# Nanobody designs against a high-potential iron-sulfur protein

The target was a high-potential iron-sulfur protein from Betaproteobacteria.

Target sequence: MQTSRRQFMIVAASLASSAALLSKESQAAEMLSESDPTAQTLGYKENATKVDKAKFPKYQAGEACDNCSLYQGKAGAANGPCPIYAGKLVAAKGWCNAYVKKA

Starting nanobody, numbered sequentially along the chain: QVQLQESGGGLVQPGGSLRLSCTASESISSLRVIGWYRQISGKERELVARIIIIVDLEDYSDSVKGRFTITRDNTKNTVYLQMNSLKRGDTAVYYCNAVGVRNGRAQSIWGQGTQVTVSS

A model of the two together, with the target as the first chain:
């Protein structure tokens, strides 16, 4: 049972070289693409007026990320994080089938 | 608020398997997202796998696709992560995460984490 510190330090040293490369800019500040498979499944559009209403009949005019309870962008910003997409940025005027009206 | 309790971490050999469990204090069906992140030592937390509840869609990181499977049991308010073909690079603290909406606001809740160590 003498593996924790030595094994960990050896692994950490090896991974530290790779981790320095991997740890940079791995954050979820990336803009969500409409071509993303999850975005396609949820019918995400950067412009809510382009939503395919035949596929997503839940959509109602006026709904957008900036009035969605899941949206984490600041008021007035053009985009912001959404937890549906693991913190990727969604367009404030976009929409997807996970939309929940703000109370 | 929602509480998450993880279990199933431990020490496993390369190529081995492990199953993590995360039990929620509320119904999983009322959540928006539930799943797993991990933190490899010296790195930020990264997505592993999650379920987008509304559409019952599983979302996996590329590094685990084909090896890990997320499932849920609504009657037990539990989500599972089956981890197969484990590699040394899968060594991390694994955290359960849930996102729900309360009073019109998104809330993100984290478990305390469970250690997974892949080592001979």
């Amino acid at each position: 049972m003498q593996t924790s510190r030595r094994q960990f330090m050896i692994v950490a040293a090896s991974l530290a070289s790779s981790a320095a490369l991997l740890s940079k800019e791995s954050q979820a500040a990336e803009m969500l693409s409409e071509s993303d498979p999850t975005a396609q499944t949820l019918g995400y559009k950067e412009n809510a007026t382009k939503v395919d209403k035949a596929k997503f009949p839940k959509y109602q005019a006026g709904e957008a990320c900036d009035n969605c309870s899941l949206y984490q962008g600041k008021a007035g910003a053009a985009n912001g994080p959404c937890p549906i997409y693991a913190g990727k940025l969604v367009a404030a005027k976009g929409w997807c089938n996970a939309y929940v009206k703000k109370a | 608020q929602v509480q998450l309790q993880e279990s199933g971490g431990g020490l496993v050999q390369p190529g081995g398997s492990l199953r993590l469990s995360c039990t929620a204090s509320e119904s999983i069906s009322s959540l928006r997202v539930i799943g797993w992140y991990r933190q490899i030592s010296g790195k930020e937390r990264e997505l592993v796998a999650r379920i987008i509840i509304i559409v019952d869609l599983e979302d996996y990181s590329d590094s685990v696709k084909g090896r890990f499977t997320i499932t849920r049991d609504n009657t037990k308010n539990t989500v599972y992560l089956q981890m197969n073909s484990l590699k040394r690079g899968d060594t991390a603290v694994y955290y359960c995460n849930a996102v729900g909406v309360r009073n019109g606001r998104a809330q993100s809740i984290w478990g305390q984490g469970t250690q997974v160590t892949v080592s001979s």

All structures and binding outcomes here were predicted by computer, not measured.

## Design 1: asparagine 103 to arginine

Changing the binder's asparagine 103 to arginine, in CDR3, was predicted to be neutral. Either side chain only grazed the target's terminal Ala103, so the added length and charge apparently found no partner. The starting nanobody remained the reference, the best design so far and the base for further edits.

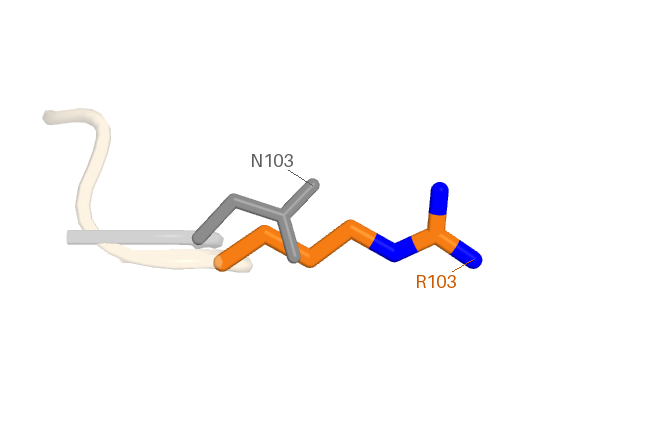
Asparagine 103 (gray) to arginine (orange), with the old binder overlaid on the new pose and no target residue (otherwise blue) near enough to draw. In every panel, a dashed line is a polar contact in that particular model; the description keeps to bonds found in a majority of the models.

## Design 2: isoleucine 52 to methionine

Isoleucine 52 to methionine, in CDR2, was predicted to be strongly deleterious. Ile52 had rested against target Ile84, and the variant could not be placed reliably. A rigid, branched side chain may suit that hydrophobic contact better than a long, flexible one.

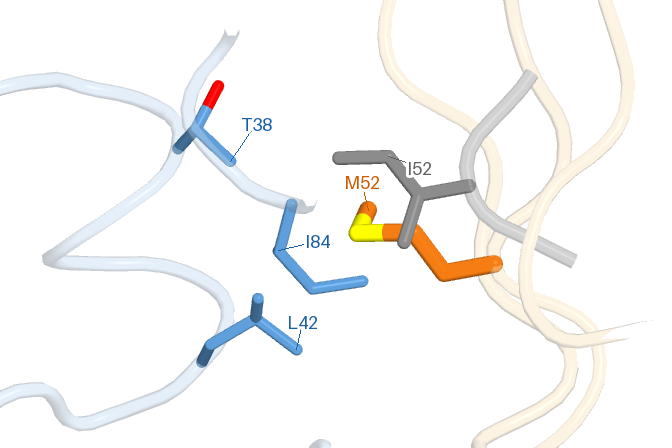
Isoleucine 52 to methionine, with target Thr38, Leu42 and Ile84.

## Design 3: arginine 32 and valine 33 to leucine

Replacing both arginine 32 and valine 33 in CDR1 with leucine was predicted to be strongly deleterious. Arg32 had lain against target Leu70 and Val100, and Val33 against target Ile84. No dependable complex emerged, leaving each edit's share of the loss unknown.

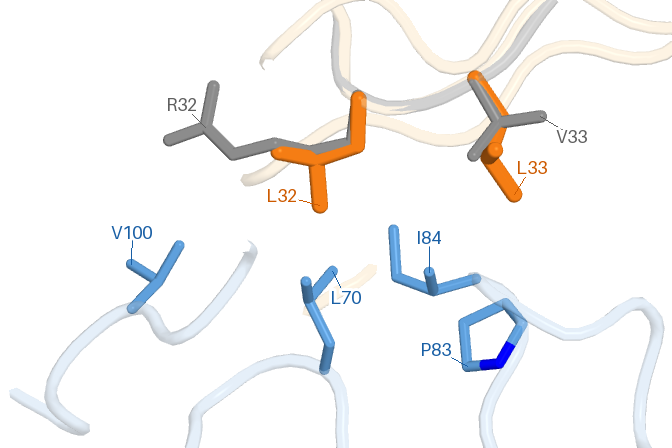
Arginine 32 and valine 33 to leucine, overlaid on the earlier pose, with target Leu70, Pro83, Ile84 and Val100.

## Design 4: valine 33 to isoleucine, alanine 106 to methionine

Together, valine 33 to isoleucine and alanine 106 to methionine were predicted to be beneficial. Ile33 kept the contact with target Ile84 and added Pro83. In CDR3, Met106 lost alanine's backbone hydrogen bond to target Ser69, but held on to Leu70 and reached Gln72 and Pro83. The binder shifted, and its Arg50 left target Tyr85.

Fuller coverage of this largely nonpolar patch probably helped, although neither edit was tested alone. Both were carried forward in the new reference.

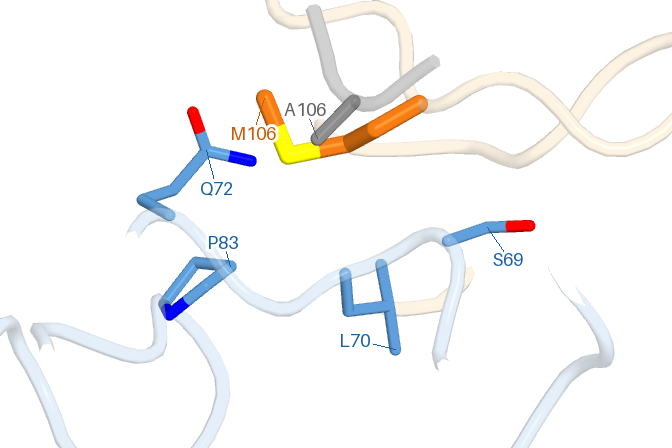
Alanine 106 to methionine, with target Ser69, Leu70, Gln72 and Pro83.

## Design 5: isoleucine 33 to lysine

A strongly deleterious effect was predicted for isoleucine 33 to lysine. Ile33 had covered target Pro83 and Ile84, whereas the variant had no trustworthy binding mode. Those nonpolar side chains would probably offer a buried charge nothing in exchange for the water it lost.

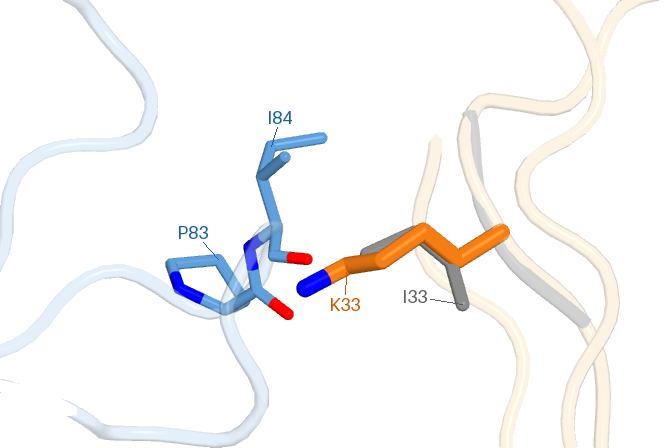
Isoleucine 33 to lysine, overlaid on the earlier pose, with target Pro83 and Ile84.

## Design 6: glycine 104 to phenylalanine

In CDR3, glycine 104 to phenylalanine was predicted to be deleterious. The glycine backbone had hydrogen-bonded to target Ser69 and Ala103. Phenylalanine kept those bonds and added packing against target Lys101 and Ala103, so the contacts did not explain the loss. The loop may favor a backbone shape that glycine adopts more easily.

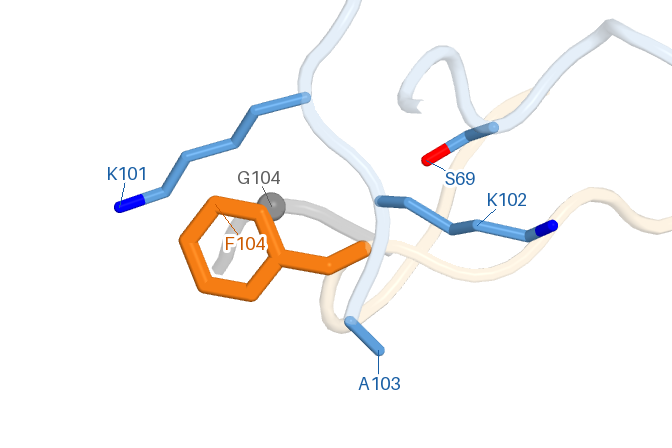
Glycine 104 to phenylalanine, with target Ser69, Lys101, Lys102 and Ala103.

## Design 7: methionine 106 to asparagine

Methionine 106 to asparagine was predicted to be strongly deleterious. Where methionine had pressed against target Leu70, Gln72 and Pro83, asparagine only brushed Ser69, Leu70 and Gln72. The binder moved, and its Arg50 lost target Ala86. This site seemed to reward nonpolar reach, which a short amide lacks.

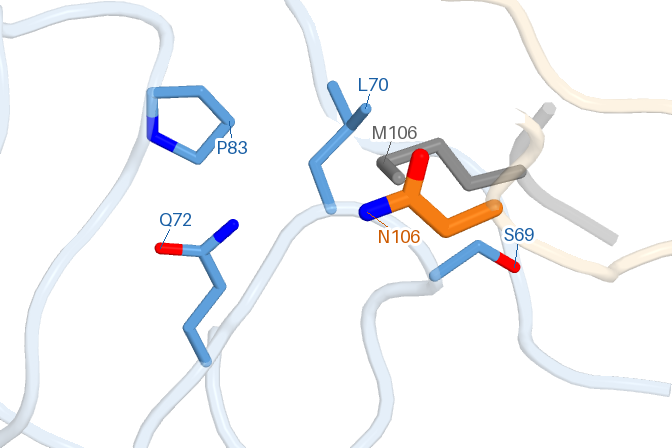
Methionine 106 to asparagine, with target Ser69, Leu70, Gln72 and Pro83.

## Design 8: arginine 32 to phenylalanine, isoleucine 54 to valine, glycine 104 to leucine

Combining arginine 32 to phenylalanine, isoleucine 54 to valine and glycine 104 to leucine was predicted to be strongly deleterious. Phe32 added target Ser69 and Leu70 to arginine's contact with Val100. In CDR2, Val54 settled against target Ala98 and Val100, where isoleucine had skimmed Leu42 and Asn97.

Leu104, however, met target Ala103 without glycine's backbone hydrogen bonds, and the shifted binder lost packing elsewhere against target Thr38, Leu70 and Ala86. These losses may have outweighed the local gains.

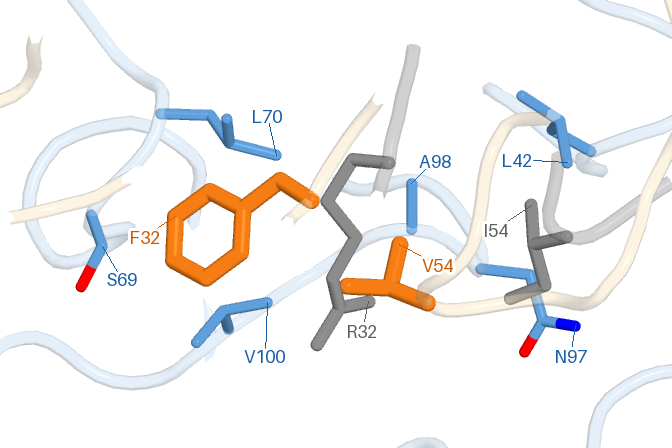
Arginine 32 to phenylalanine and isoleucine 54 to valine, with target Leu42, Ser69, Leu70, Asn97, Ala98 and Val100.

## Design 9: isoleucine 33 to threonine, arginine 50 to leucine, leucine 57 to arginine

Isoleucine 33 to threonine, arginine 50 to leucine and leucine 57 to arginine were jointly predicted to be strongly deleterious. In the reference, Ile33 had packed against target Pro83 and Ile84 while Arg50, from CDR2, hydrogen-bonded to their backbone. Binder Leu57 had touched target Thr38. The variant's placement was uncertain. Leucine's side chain cannot make arginine's bonds, but any of the edits could have contributed.

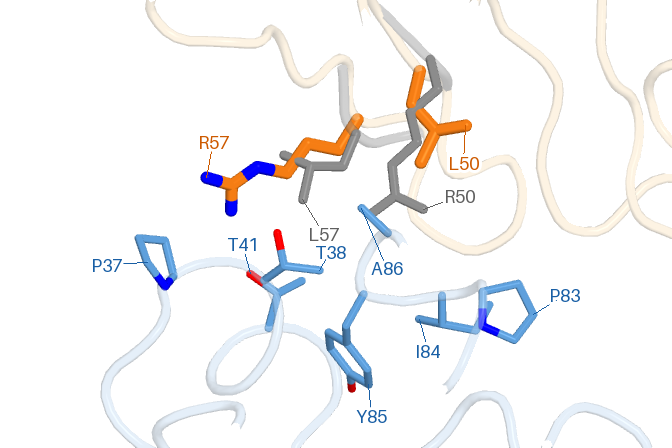
Arginine 50 to leucine and leucine 57 to arginine, overlaid on the earlier pose, with target residues including Thr38, Thr41, Pro83 and Ile84.

## Design 10: isoleucine 33 to valine, arginine 50 and valine 101 to tyrosine

Returning isoleucine 33 to valine while changing arginine 50 and valine 101 to tyrosine was predicted to be strongly deleterious. No convincing complex formed. Besides the residues facing target Pro83 and Ile84, this altered CDR3's Val101, which had sat against target Ser69, Leu70 and Val100. Because the starting nanobody had docked with Val33, the bulky tyrosines were the likelier cause.

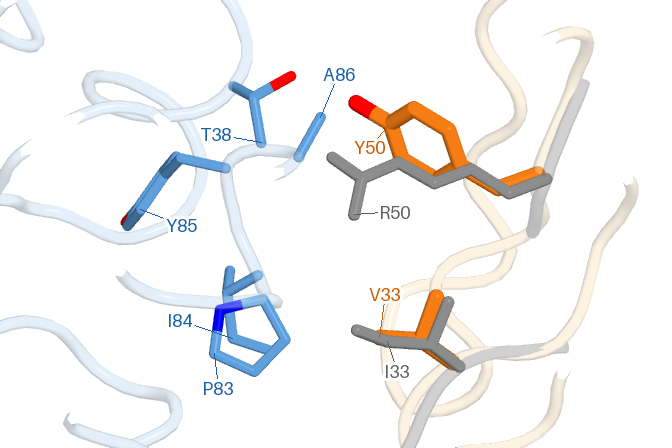
Arginine 50 to tyrosine and isoleucine 33 to valine, overlaid on the earlier pose, with target Thr38 and Pro83 through Ala86.

## Design 11: arginine 50 to tryptophan

On its own, arginine 50 to tryptophan was predicted to be deleterious. The hydrogen bonds to target Pro83 and Ile84 disappeared, as did packing against Ala86, and in the shifted complex tryptophan scarcely reached Ile84. Arginine's flexible stem and hydrogen-donating tip probably suit these backbone carbonyls better than a rigid ring does.

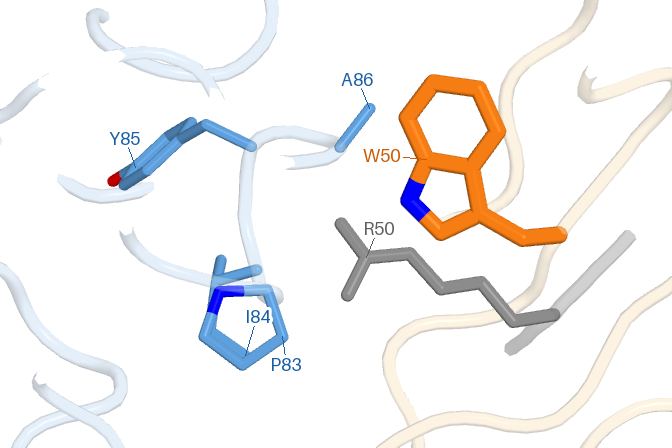
Arginine 50 to tryptophan, with target Pro83, Ile84, Tyr85 and Ala86.

## Design 12: arginine 32 to alanine, glycine 104 to phenylalanine, arginine 105 to tyrosine

A deleterious result was predicted for arginine 32 to alanine, glycine 104 to phenylalanine and arginine 105 to tyrosine together. Position 32 traded target Val100 for Leu70. Neither aromatic residue held a lasting contact, so glycine's hydrogen bonds and Arg105's light touch on target Ser69 were gone.

As the binder moved, its Val55 gained target Ala98, but other packing against target Thr38, Leu70 and Ala86 was lost. Phe104 had been unfavorable alone and plausibly contributed again.

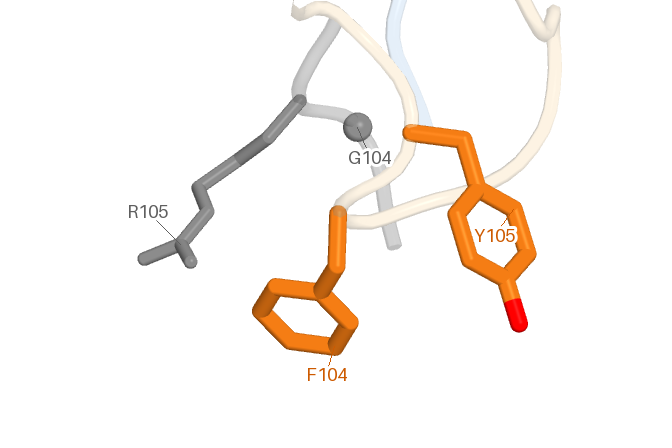
Glycine 104 to phenylalanine and arginine 105 to tyrosine, with the old binder overlaid on the new pose and no target residue within drawing range.

## Design 13: arginine 50 to lysine, valine 101 to phenylalanine, asparagine 103 to leucine

The set of arginine 50 to lysine, valine 101 to phenylalanine and asparagine 103 to leucine was predicted to be strongly deleterious. The variant found no reliable position on the target. Lysine may have failed to reproduce Arg50's hydrogen bonds despite its charge, or phenylalanine may have crowded valine's place beside target Leu70 and Val100. The effects could not be separated.

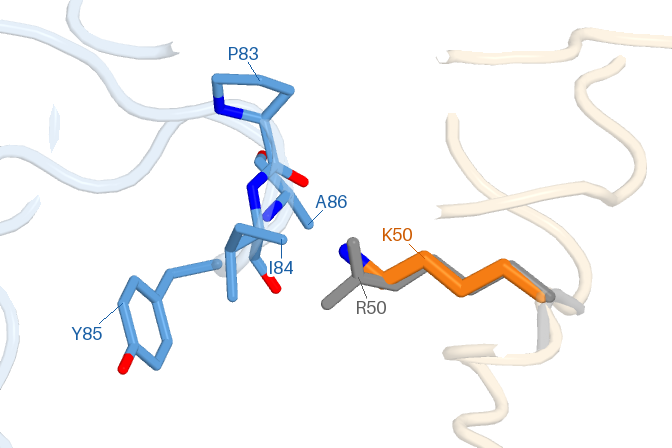
Arginine 50 to lysine, overlaid on the earlier pose, with target Pro83 through Ala86.

## Design 14: arginine 32 to glutamate

Arginine 32 to glutamate was predicted to be beneficial, and this design replaced design 4 as the reference. The binder shifted, and the side chain moved from target Val100 to Leu70. A negative charge might suit a surface that includes target Lys101 and Lys102, although no salt bridge appeared. The uncharged replacements at this position had all come with other edits, so they did not test that idea.

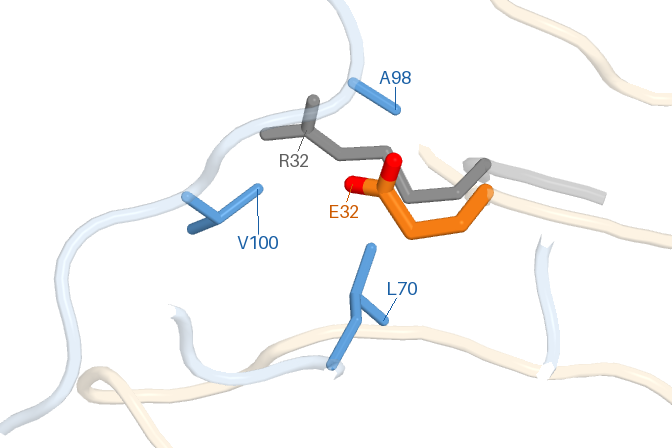
Arginine 32 to glutamate, with target Leu70, Ala98 and Val100.

## Design 15: valine 55 to alanine, glutamate 58 to proline, serine 108 to aspartate

Valine 55 to alanine and glutamate 58 to proline in CDR2, with serine 108 to aspartate in CDR3, were predicted to be beneficial. The binder shifted, and Ala55 only grazed target Thr41 and Leu42, against which valine had packed. Positions 58 and 108 had no persistent target contact before or after.

The contacts therefore did not account for the gain, which might reflect a stiffer backbone or a more negative binder. All three edits entered the reference.

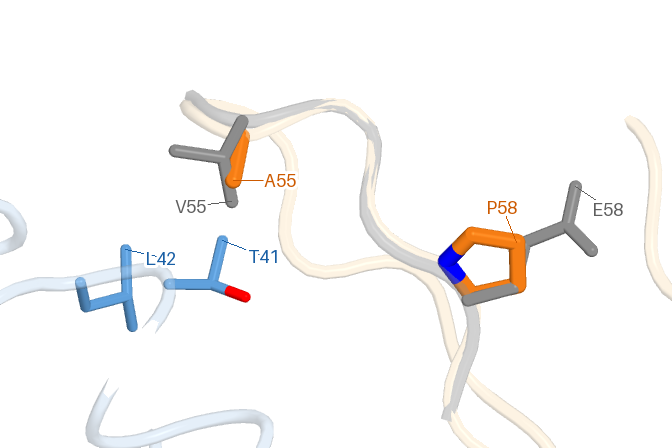
Valine 55 to alanine and glutamate 58 to proline, with the old binder overlaid on the new pose beside target Thr41 and Leu42.

## Design 16: asparagine 103 to arginine

On this background, asparagine 103 to arginine was again predicted to be neutral. Although the binder moved, arginine made only glancing contact with target Ala103, as asparagine had. The reference was unchanged.

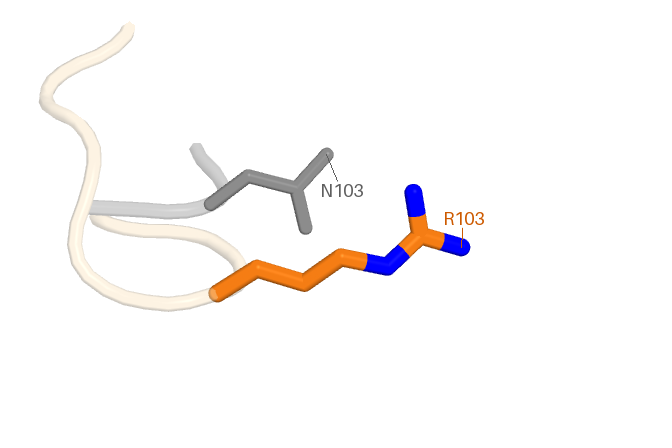
Asparagine 103 to arginine, with no target residue near enough to draw.

## The final design and what the target favored

Design 15 was the best overall, with a confidently modelled interface and far better predicted binding than the start. It carried Glu32, Ile33, Ala55, Pro58, Met106 and Asp108.

Final sequence: QVQLQESGGGLVQPGGSLRLSCTASESISSLEIIGWYRQISGKERELVARIIIIADLPDYSDSVKGRFTITRDNTKNTVYLQMNSLKRGDTAVYYCNAVGVRNGRMQDIWGQGTQVTVSS

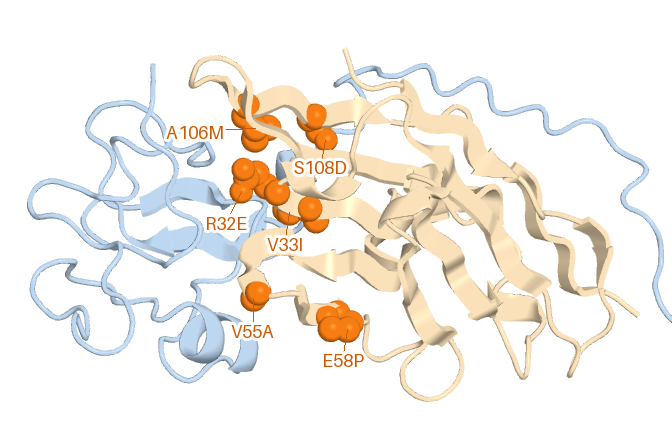
The whole final complex, with the target pale blue, the binder pale orange and side chains that differ from the start as orange spheres.

The predictions favored a binder that gripped the target's Pro83–Ile84 loop with branched aliphatic side chains, Ile33 and Ile52, and hydrogen-bonded to its backbone through Arg50. Around target Ser69 and Leu70, they favored a compact Val101, a long nonpolar Met106, glutamate over arginine at position 32, and a Gly104 that bonded through its backbone. Binder Ile54 and Leu57 completed the interface, the former against target Ala98 and the latter against the helical Thr38 and Thr41. Ala55, Pro58 and Asp108 in the binder were supported only as a group, while position 103 accepted asparagine or arginine.

Single edits to the binder argued against lysine at 33, tryptophan at 50, methionine at 52, phenylalanine at 104 and a short polar residue at 106. Aromatics at 101 were suspect but appeared only in combinations. Overall, the predictions favored keeping Arg50 and Gly104 and fitting nonpolar side chains closely to the target, since extra contacts alone did not ensure a gain.